Designing a minibinder for a probable chorismate pyruvate-lyase

The target, from a Methylococcaceae bacterium: MPQSYLFKRDPQWIAPISIRYKTLPDTLQSWLHENNSLTQRLRREWGEVRVQVLFEGWRVPFLSEQKKLTLPQKRLCLVREVLLYGNNVPLILARTVIPRATLNATHGHLGRLGTRPLGEILFSSPSLARQWLAISYVVPYCLKAPQMAFPTAMPTPLWGRCTRYSLQHQPILVSEFFLPNLIQT

The starting binder: DEEKEEKEYKKFKPEIKAALKKQVAKEGLNLDDLTLVGIAIGLNENDDDDDTYVLFVIFFLKDKKTGKKYIFFIYIEFDKNGNILVLIAYN

Backbone model:
Amino acid sequence: MPQSYLFKRDPQWIAPISIRYKTLPDTLQSWLHENNSLTQRLRREWGEVRVQVLFEGWRVPFLSEQKKLTLPQKRLCLVREVLLYGNNVPLILARTVIPRATLNATHGHLGRLGTRPLGEILFSSPSLARQWLAISYVVPYCLKAPQMAFPTAMPTPLWGRCTRYSLQHQPILVSEFFLPNLIQT
Amino acid sequence: DEEKEEKEYKKFKPEIKAALKKQVAKEGLNLDDLTLVGIAIGLNENDDDDDTYVLFVIFFLKDKKTGKKYIFFIYIEFDKNGNILVLIAYN
């Protein structure tokens, strides 16, 4: 049973980059540290947002995700993987891991999103709290279908973030990887 | 601290150092012209194989003359004995 449509390897977070590692482009740093909905920011900066659902189903999360969610080993979670477009340009790969308790606490709404952006439900909740954020990246070797991320360019590592939120006192894990068109001006 | 980063760099396996040098050369650069300003490391178990591990290394470099910054990525899979199974460099 495949754990992911997007990834053949666990996308990795890294130890925080020290202050001297502020070599990252200012645009990338701005997206990595966005405190509000990435969907709303995409609408503001790129126009119409479209969600392509690549996968949604019950799967065992990656080992690192199980640890980040403080779950018992091999617990099934609702996994959602999407490609976010702004003005028909692919901009963000997203993977969300929703434990059953979190789904139940939100009355199943997170499991009935369809093509609606996760951010509409998540950031509309008054109980939402960001618990921590880690910088992450994925190398092309770890992507199952790199042509989706790099339709016209040579594959390159993607920077991203992994955020743990609390929603109705239950955890949810959101990983977002920024495609080249979002970061390049 | 650049001195600390150079000390840590010296501890890497020759294969990793060679891969960095080769990838830097592919970009038309010489590693000797660059200062190592940071290293980030991630280590995880390979979900597909219980006896293998994934090492991610990011090298942050700066041109000694121009100050231009560069980032290079090394992706490694290795077994429990430390034998390298996969070694890929990116820029």

The binder lays four strands across target residues including R9, Q12, I14, T23, Y137, V139, Y141 and W159. All structures and changes in binding here are computed, and none has been checked by experiment. Each step mutates the baseline, the best binder so far, and the residues that a mutated position touches are always the target's.

What comes of D to Y at position 47, D to L at 48 and I to L at 58? Binder D47 sits near like-charged D10, D48 salt-bridges R9, and I58 rests on I14, Y137 and W159. Predicted affinity holds steady, so the baseline stays. L58 keeps those partners, while the two loop positions lose contact. Relieved repulsion may offset the lost bridge.

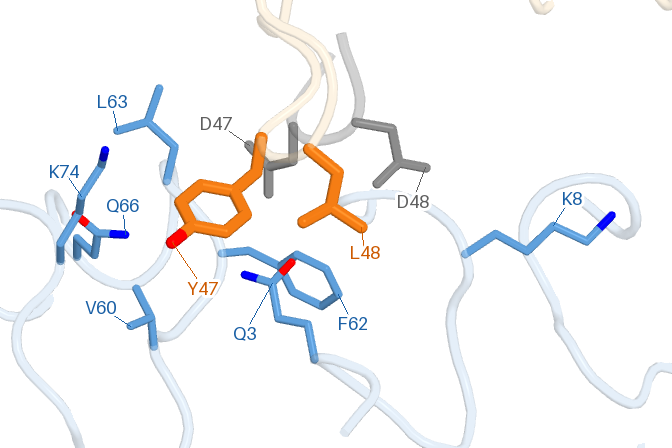
D to Y at 47 and D to L at 48 near target K8, F62 and L63, with old side chains gray, new ones orange and target residues blue. Throughout, dashed lines are the polar contacts of just the one model drawn; the text follows the consensus of the predictions, so the two can differ.

How about I to R at position 58, F to Y at 73 and I to F at 88? Binder I58 and F73 share Y137 and W159, and I88 touches Y141. Predicted affinity falls sharply, and no reliable complex emerges. Burying arginine among hydrophobic groups is a plausible cause.

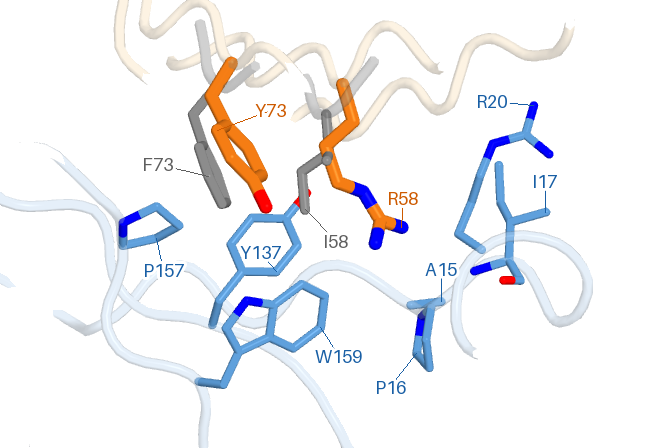
I to R at 58 and F to Y at 73, with target Y137, P157 and W159.

What follows I to K at position 71, F to K at 73 and Y to F at 90? Binder I71 and F73 lean on W159, while Y90 hydrogen-bonds to the Y141 backbone. This is a far poorer predicted binder, with no trustworthy placement. Two charges enter a nonpolar patch and a hydroxyl disappears; either could hurt.

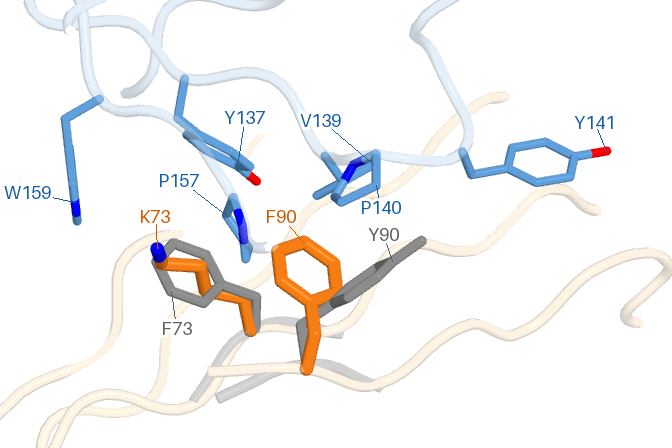
Y to F at 90 and F to K at 73 on the baseline pose, with target Y137, Y141 and W159.

And N to D at position 44, F to N at 60 and E to Q at 77? These respectively hydrogen-bond to Q12, cover T23 and pair with R9. The trio is expected to reduce affinity greatly. The binder's position becomes uncertain, perhaps because both a ring and a salt bridge are gone.

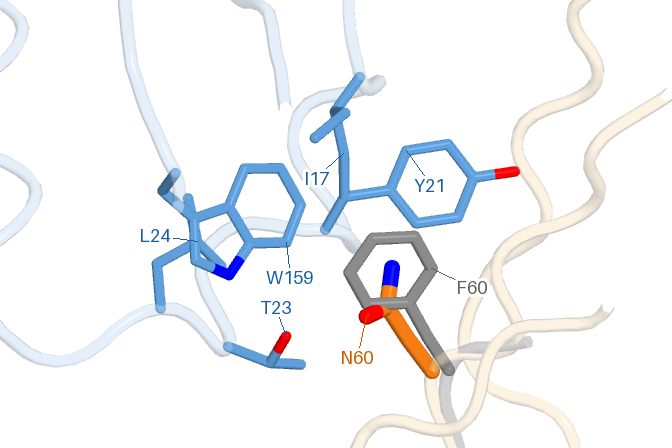
F to N at 60 on the baseline pose, with target T23, L24 and W159.

What about E to R at position 45 and I to K at 58? Binder E45 grazes L63, and I58 sits against I14, Y137 and W159. Predicted affinity drops steeply, without a dependable pose. As with arginine, a charge at 58 is the likely problem.

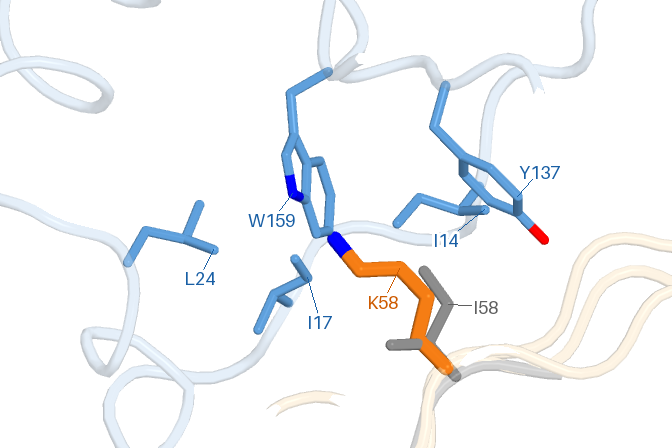
I to K at 58 on the baseline pose, with target I14, Y137 and W159.

How do V to L at position 37, I to V at 58 and F to I at 73 fare? Binder V37 bonds through its backbone to R20, and the others touch Y137 and W159. Predicted affinity is essentially unchanged, and the baseline stands. The backbone bond survives, V58 makes only light contact, and I73 meets Y137 and V139. This patch seems to tolerate smaller nonpolar groups.

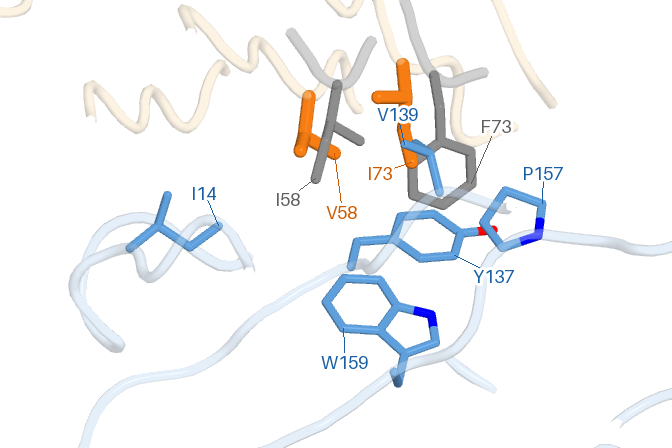
F to I at 73 and I to V at 58, with target I14, Y137 and V139.

What comes of V to I at position 37 and F to K at 73? Binder V37 bonds to R20, and F73 lies on Y137, P157 and W159. The result is a much poorer predicted binder that cannot be placed with confidence. Lysine among these rings is a likelier cause than the conservative change at 37.

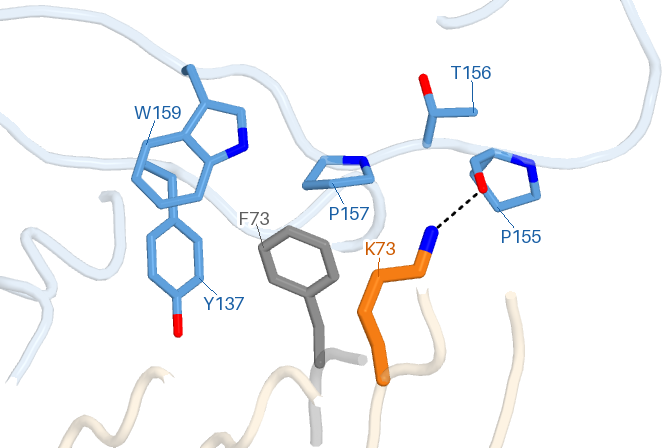
F to K at 73, with target Y137, P157 and W159.

How about F to T at position 60, Y to F at 90 and N to S at 91? Binder F60 covers T23, Y90 bonds to Y141, and the N91 backbone bonds to T156. Predicted affinity falls a long way, leaving the pose unresolved. Losing the ring at 60 or the hydroxyl at 90 may be responsible, but neither is tested alone.

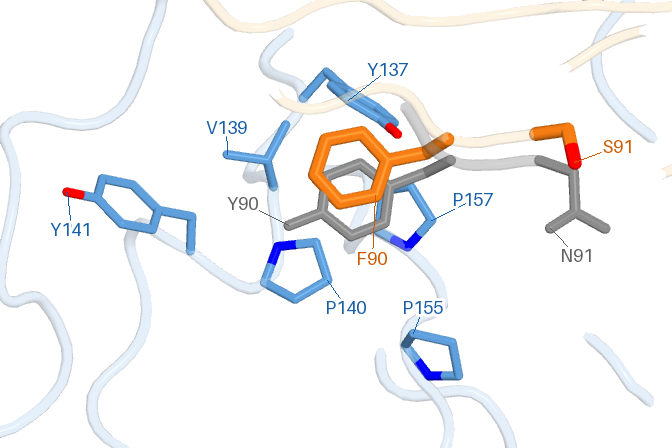
Y to F at 90 and N to S at 91, with target V139, Y141 and P157.

And D to E at position 1, E to W at 5 and I to V at 41? The first two brush R20, and the third has no lasting partner. No real change in affinity is predicted, so none is kept. No new side chain holds the target, suggesting these positions are peripheral.

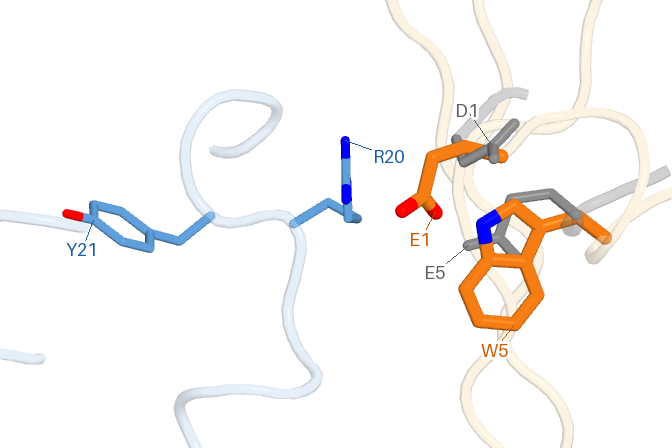
E to W at 5 and D to E at 1, with target R20 and Y21.

What follows E to Q at position 5, E to Q at 77 and N to R at 91? Binder E5 skims R20, E77 pairs with R9, and N91 bonds to T156. They are expected to reduce affinity. All three replacements make only glancing contact, and neutral glutamine cannot form the salt bridge, which probably contributes.

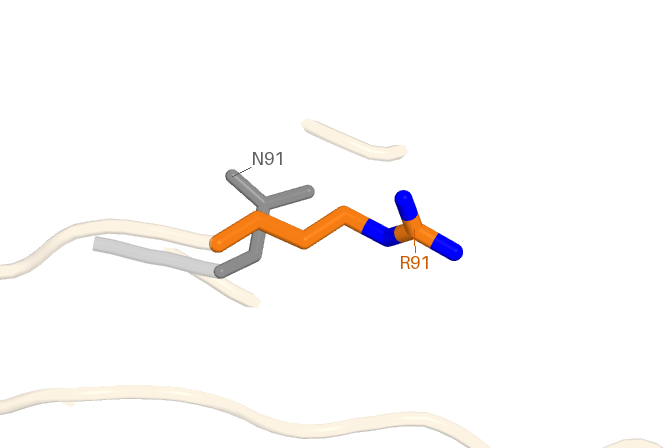
N to R at 91, with no target residue near enough to draw.

What about E to P at position 77 and I to V at 88? Binder E77 pairs with R9, and I88 presses on Y141. Predicted affinity falls heavily. Proline loses the target and valine scarcely reaches Y141. Proline, lacking an amide hydrogen, may also disturb its strand.

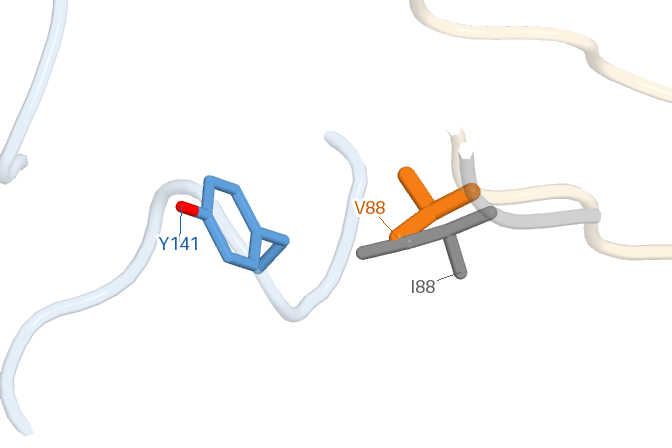
I to V at 88, with target Y141.

How do D to Y at position 48 and F to I at 73 fare? Binder D48 salt-bridges R9, and F73 touches Y137, P157 and W159. Predicted affinity rises, and this becomes the baseline. Y48 spreads across K8, R9 and F62, I73 meets Y137 and V139, and binder D47 gains L63. Since I73 appeared earlier without benefit, tyrosine is the likelier contributor, its broad ring perhaps reaching surface that aspartate and leucine miss.

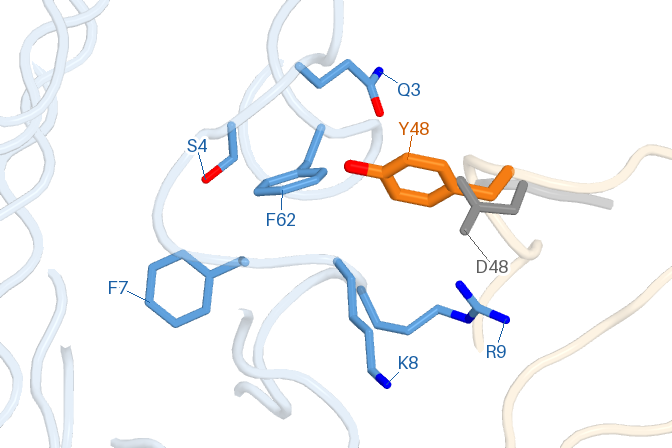
D to Y at 48, with target K8, R9 and F62.

What comes of L to Y at position 61 and K to E at 68? Neither residue has a steady target partner. Predicted affinity stays level, and the baseline is retained. The replacements also remain off the interface, which probably explains it.

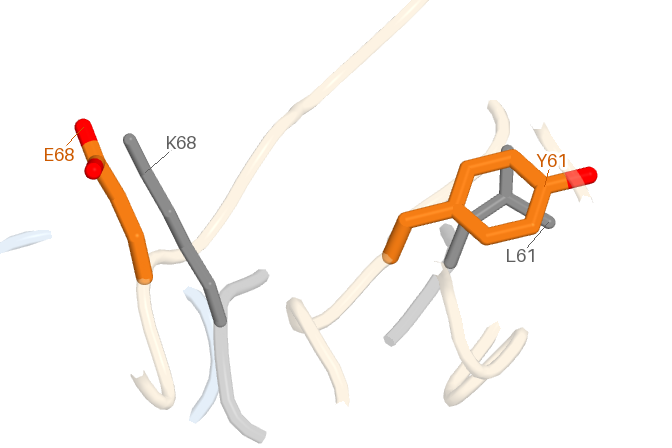
L to Y at 61 and K to E at 68, with no target residue near enough to draw.

And E to I at position 45 and I to N at 73? Binder E45 grazes L63, while I73 touches Y137 and V139. This is a poorer predicted binder. I45 still only grazes L63, and N73 keeps Y137 but loses V139. A polar amide probably suits this nonpolar surface less well.

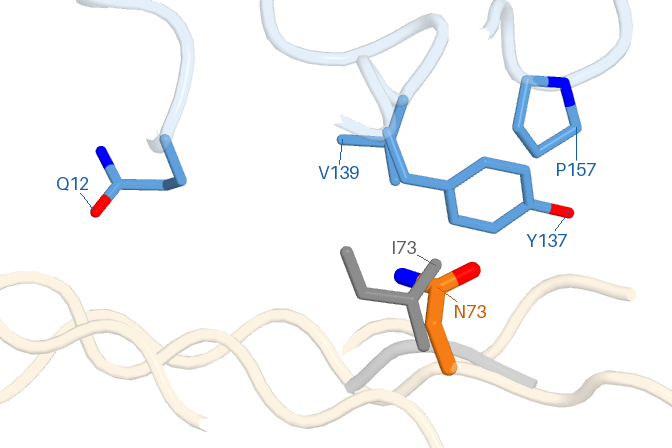
I to N at 73, with target Y137 and V139.

How about E to Y at position 77, V to S at 86 and N to H at 91? Binder E77 pairs with R9, V86 rests on Y141, and N91 brushes T156. Predicted affinity plunges, and no convincing complex forms. Losing the charge pair and nonpolar cover for Y141 could both matter.

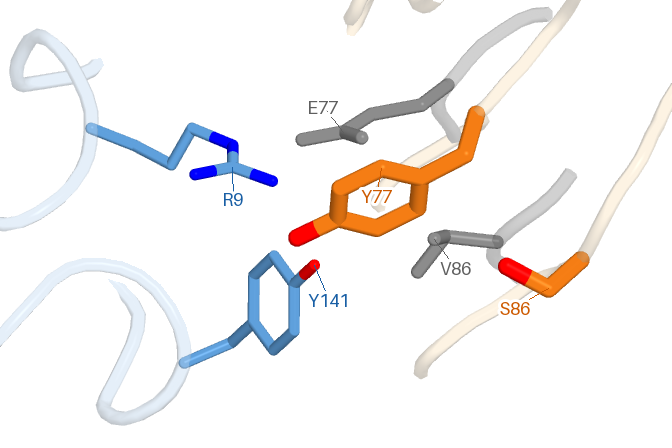
E to Y at 77 and V to S at 86 on the baseline pose, with target R9 and Y141.

What follows D to N at position 47 and F to P at 56? Binder D47 touches F62 and bonds to the L63 backbone, and F56 covers Q12 and I14. The pair is expected to reduce affinity severely. The binder shifts, N47 disengages, and Y48 loses K8 and F62. P56 touches Q12 and Y137 but may distort its strand.

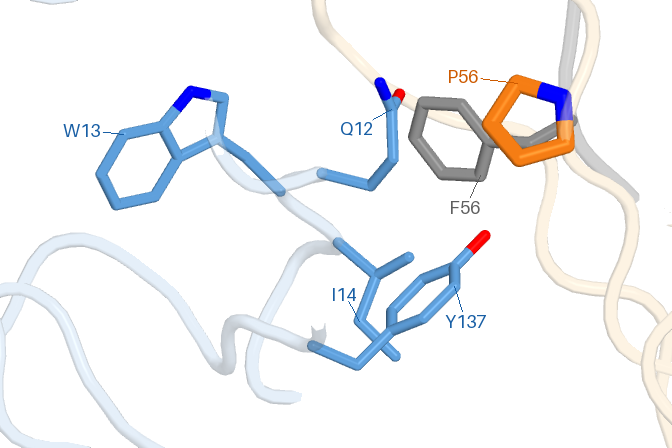
F to P at 56, with target Q12, I14 and Y137.

What about I to M at position 39, E to R at 45 and N to S at 91? Binder I39 has no steady partner, E45 grazes L63, and N91 brushes T156. These are expected to enhance affinity, and all three join the baseline. R45 settles against L63, binder D47 gains P2, and Y48 reaches M1 and bonds to the P2 backbone. Arginine's long side chain may help seat this loop, as M39 and S91 gain no contacts, though no mutation is isolated.

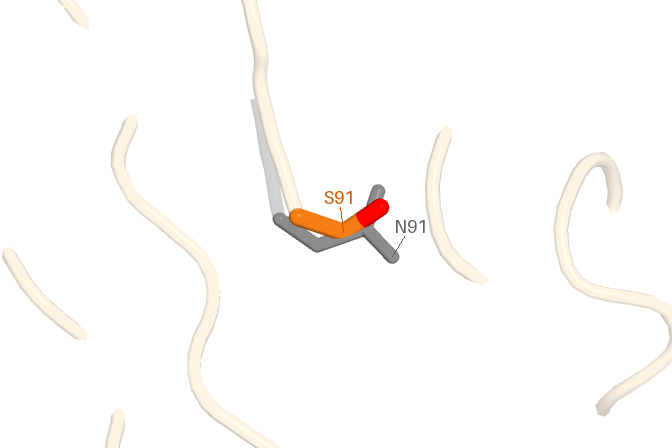
N to S at 91, with no target residue near enough to draw.

How do A to G at position 40, D to E at 47 and V to N at 86 fare? Binder A40 touches I14, D47 meets P2, F62 and L63, and V86 rests on Y141. Predicted affinity falls markedly. G40 and N86 hardly reach their partners, E47 loses P2, and binder Y48 releases M1 and P2. Thinner packing in three places likely adds up.

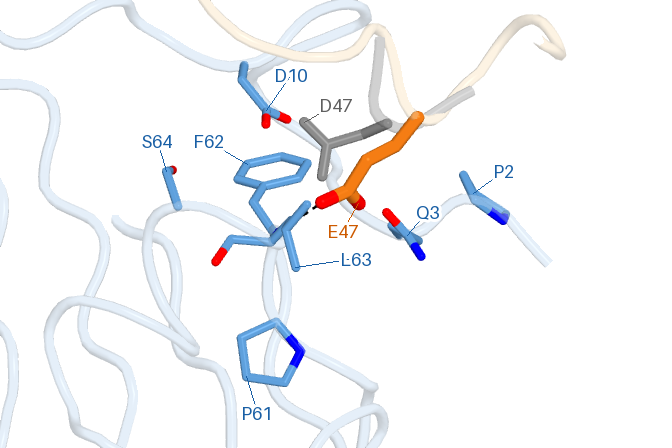
D to E at 47, with target P2, D10, F62 and L63.

The best design, a far better predicted binder than the start, carries M39, R45, Y48, I73 and S91: DEEKEEKEYKKFKPEIKAALKKQVAKEGLNLDDLTLVGMAIGLNRNDYDDDTYVLFVIFFLKDKKTGKKYIFIIYIEFDKNGNILVLIAYS

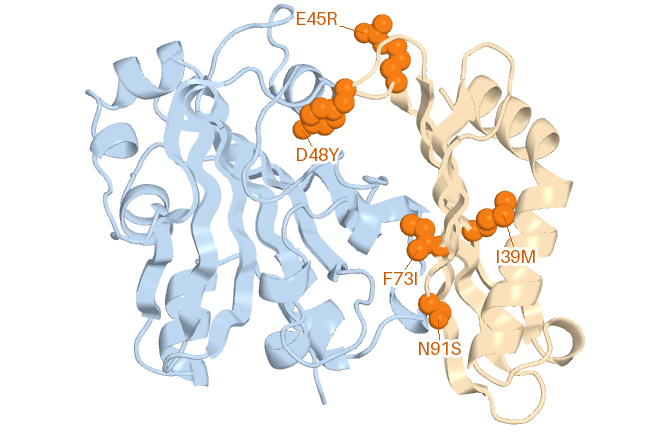
The final complex, with the target pale blue, the binder pale orange and the changed side chains as orange spheres.

What does this target want? The predictions favor nonpolar side chains at binder positions 58, 71 and 73 over target Y137, V139 and W159, and at 86 and 88 against Y141. They favor keeping binder A40 and F56 on target I14, F60 on T23, Y75 and Y90 around Y141, and E77 paired with R9. Binder R45, D47 and Y48 extend the modelled interface to target L63, F62 and the N-terminus. Although mutations were always tested in groups, the predictions argue against charged or polar groups in the hydrophobic patch, proline in the strands, and giving up the ring at 60, the acid at 77 or the hydroxyl at 90.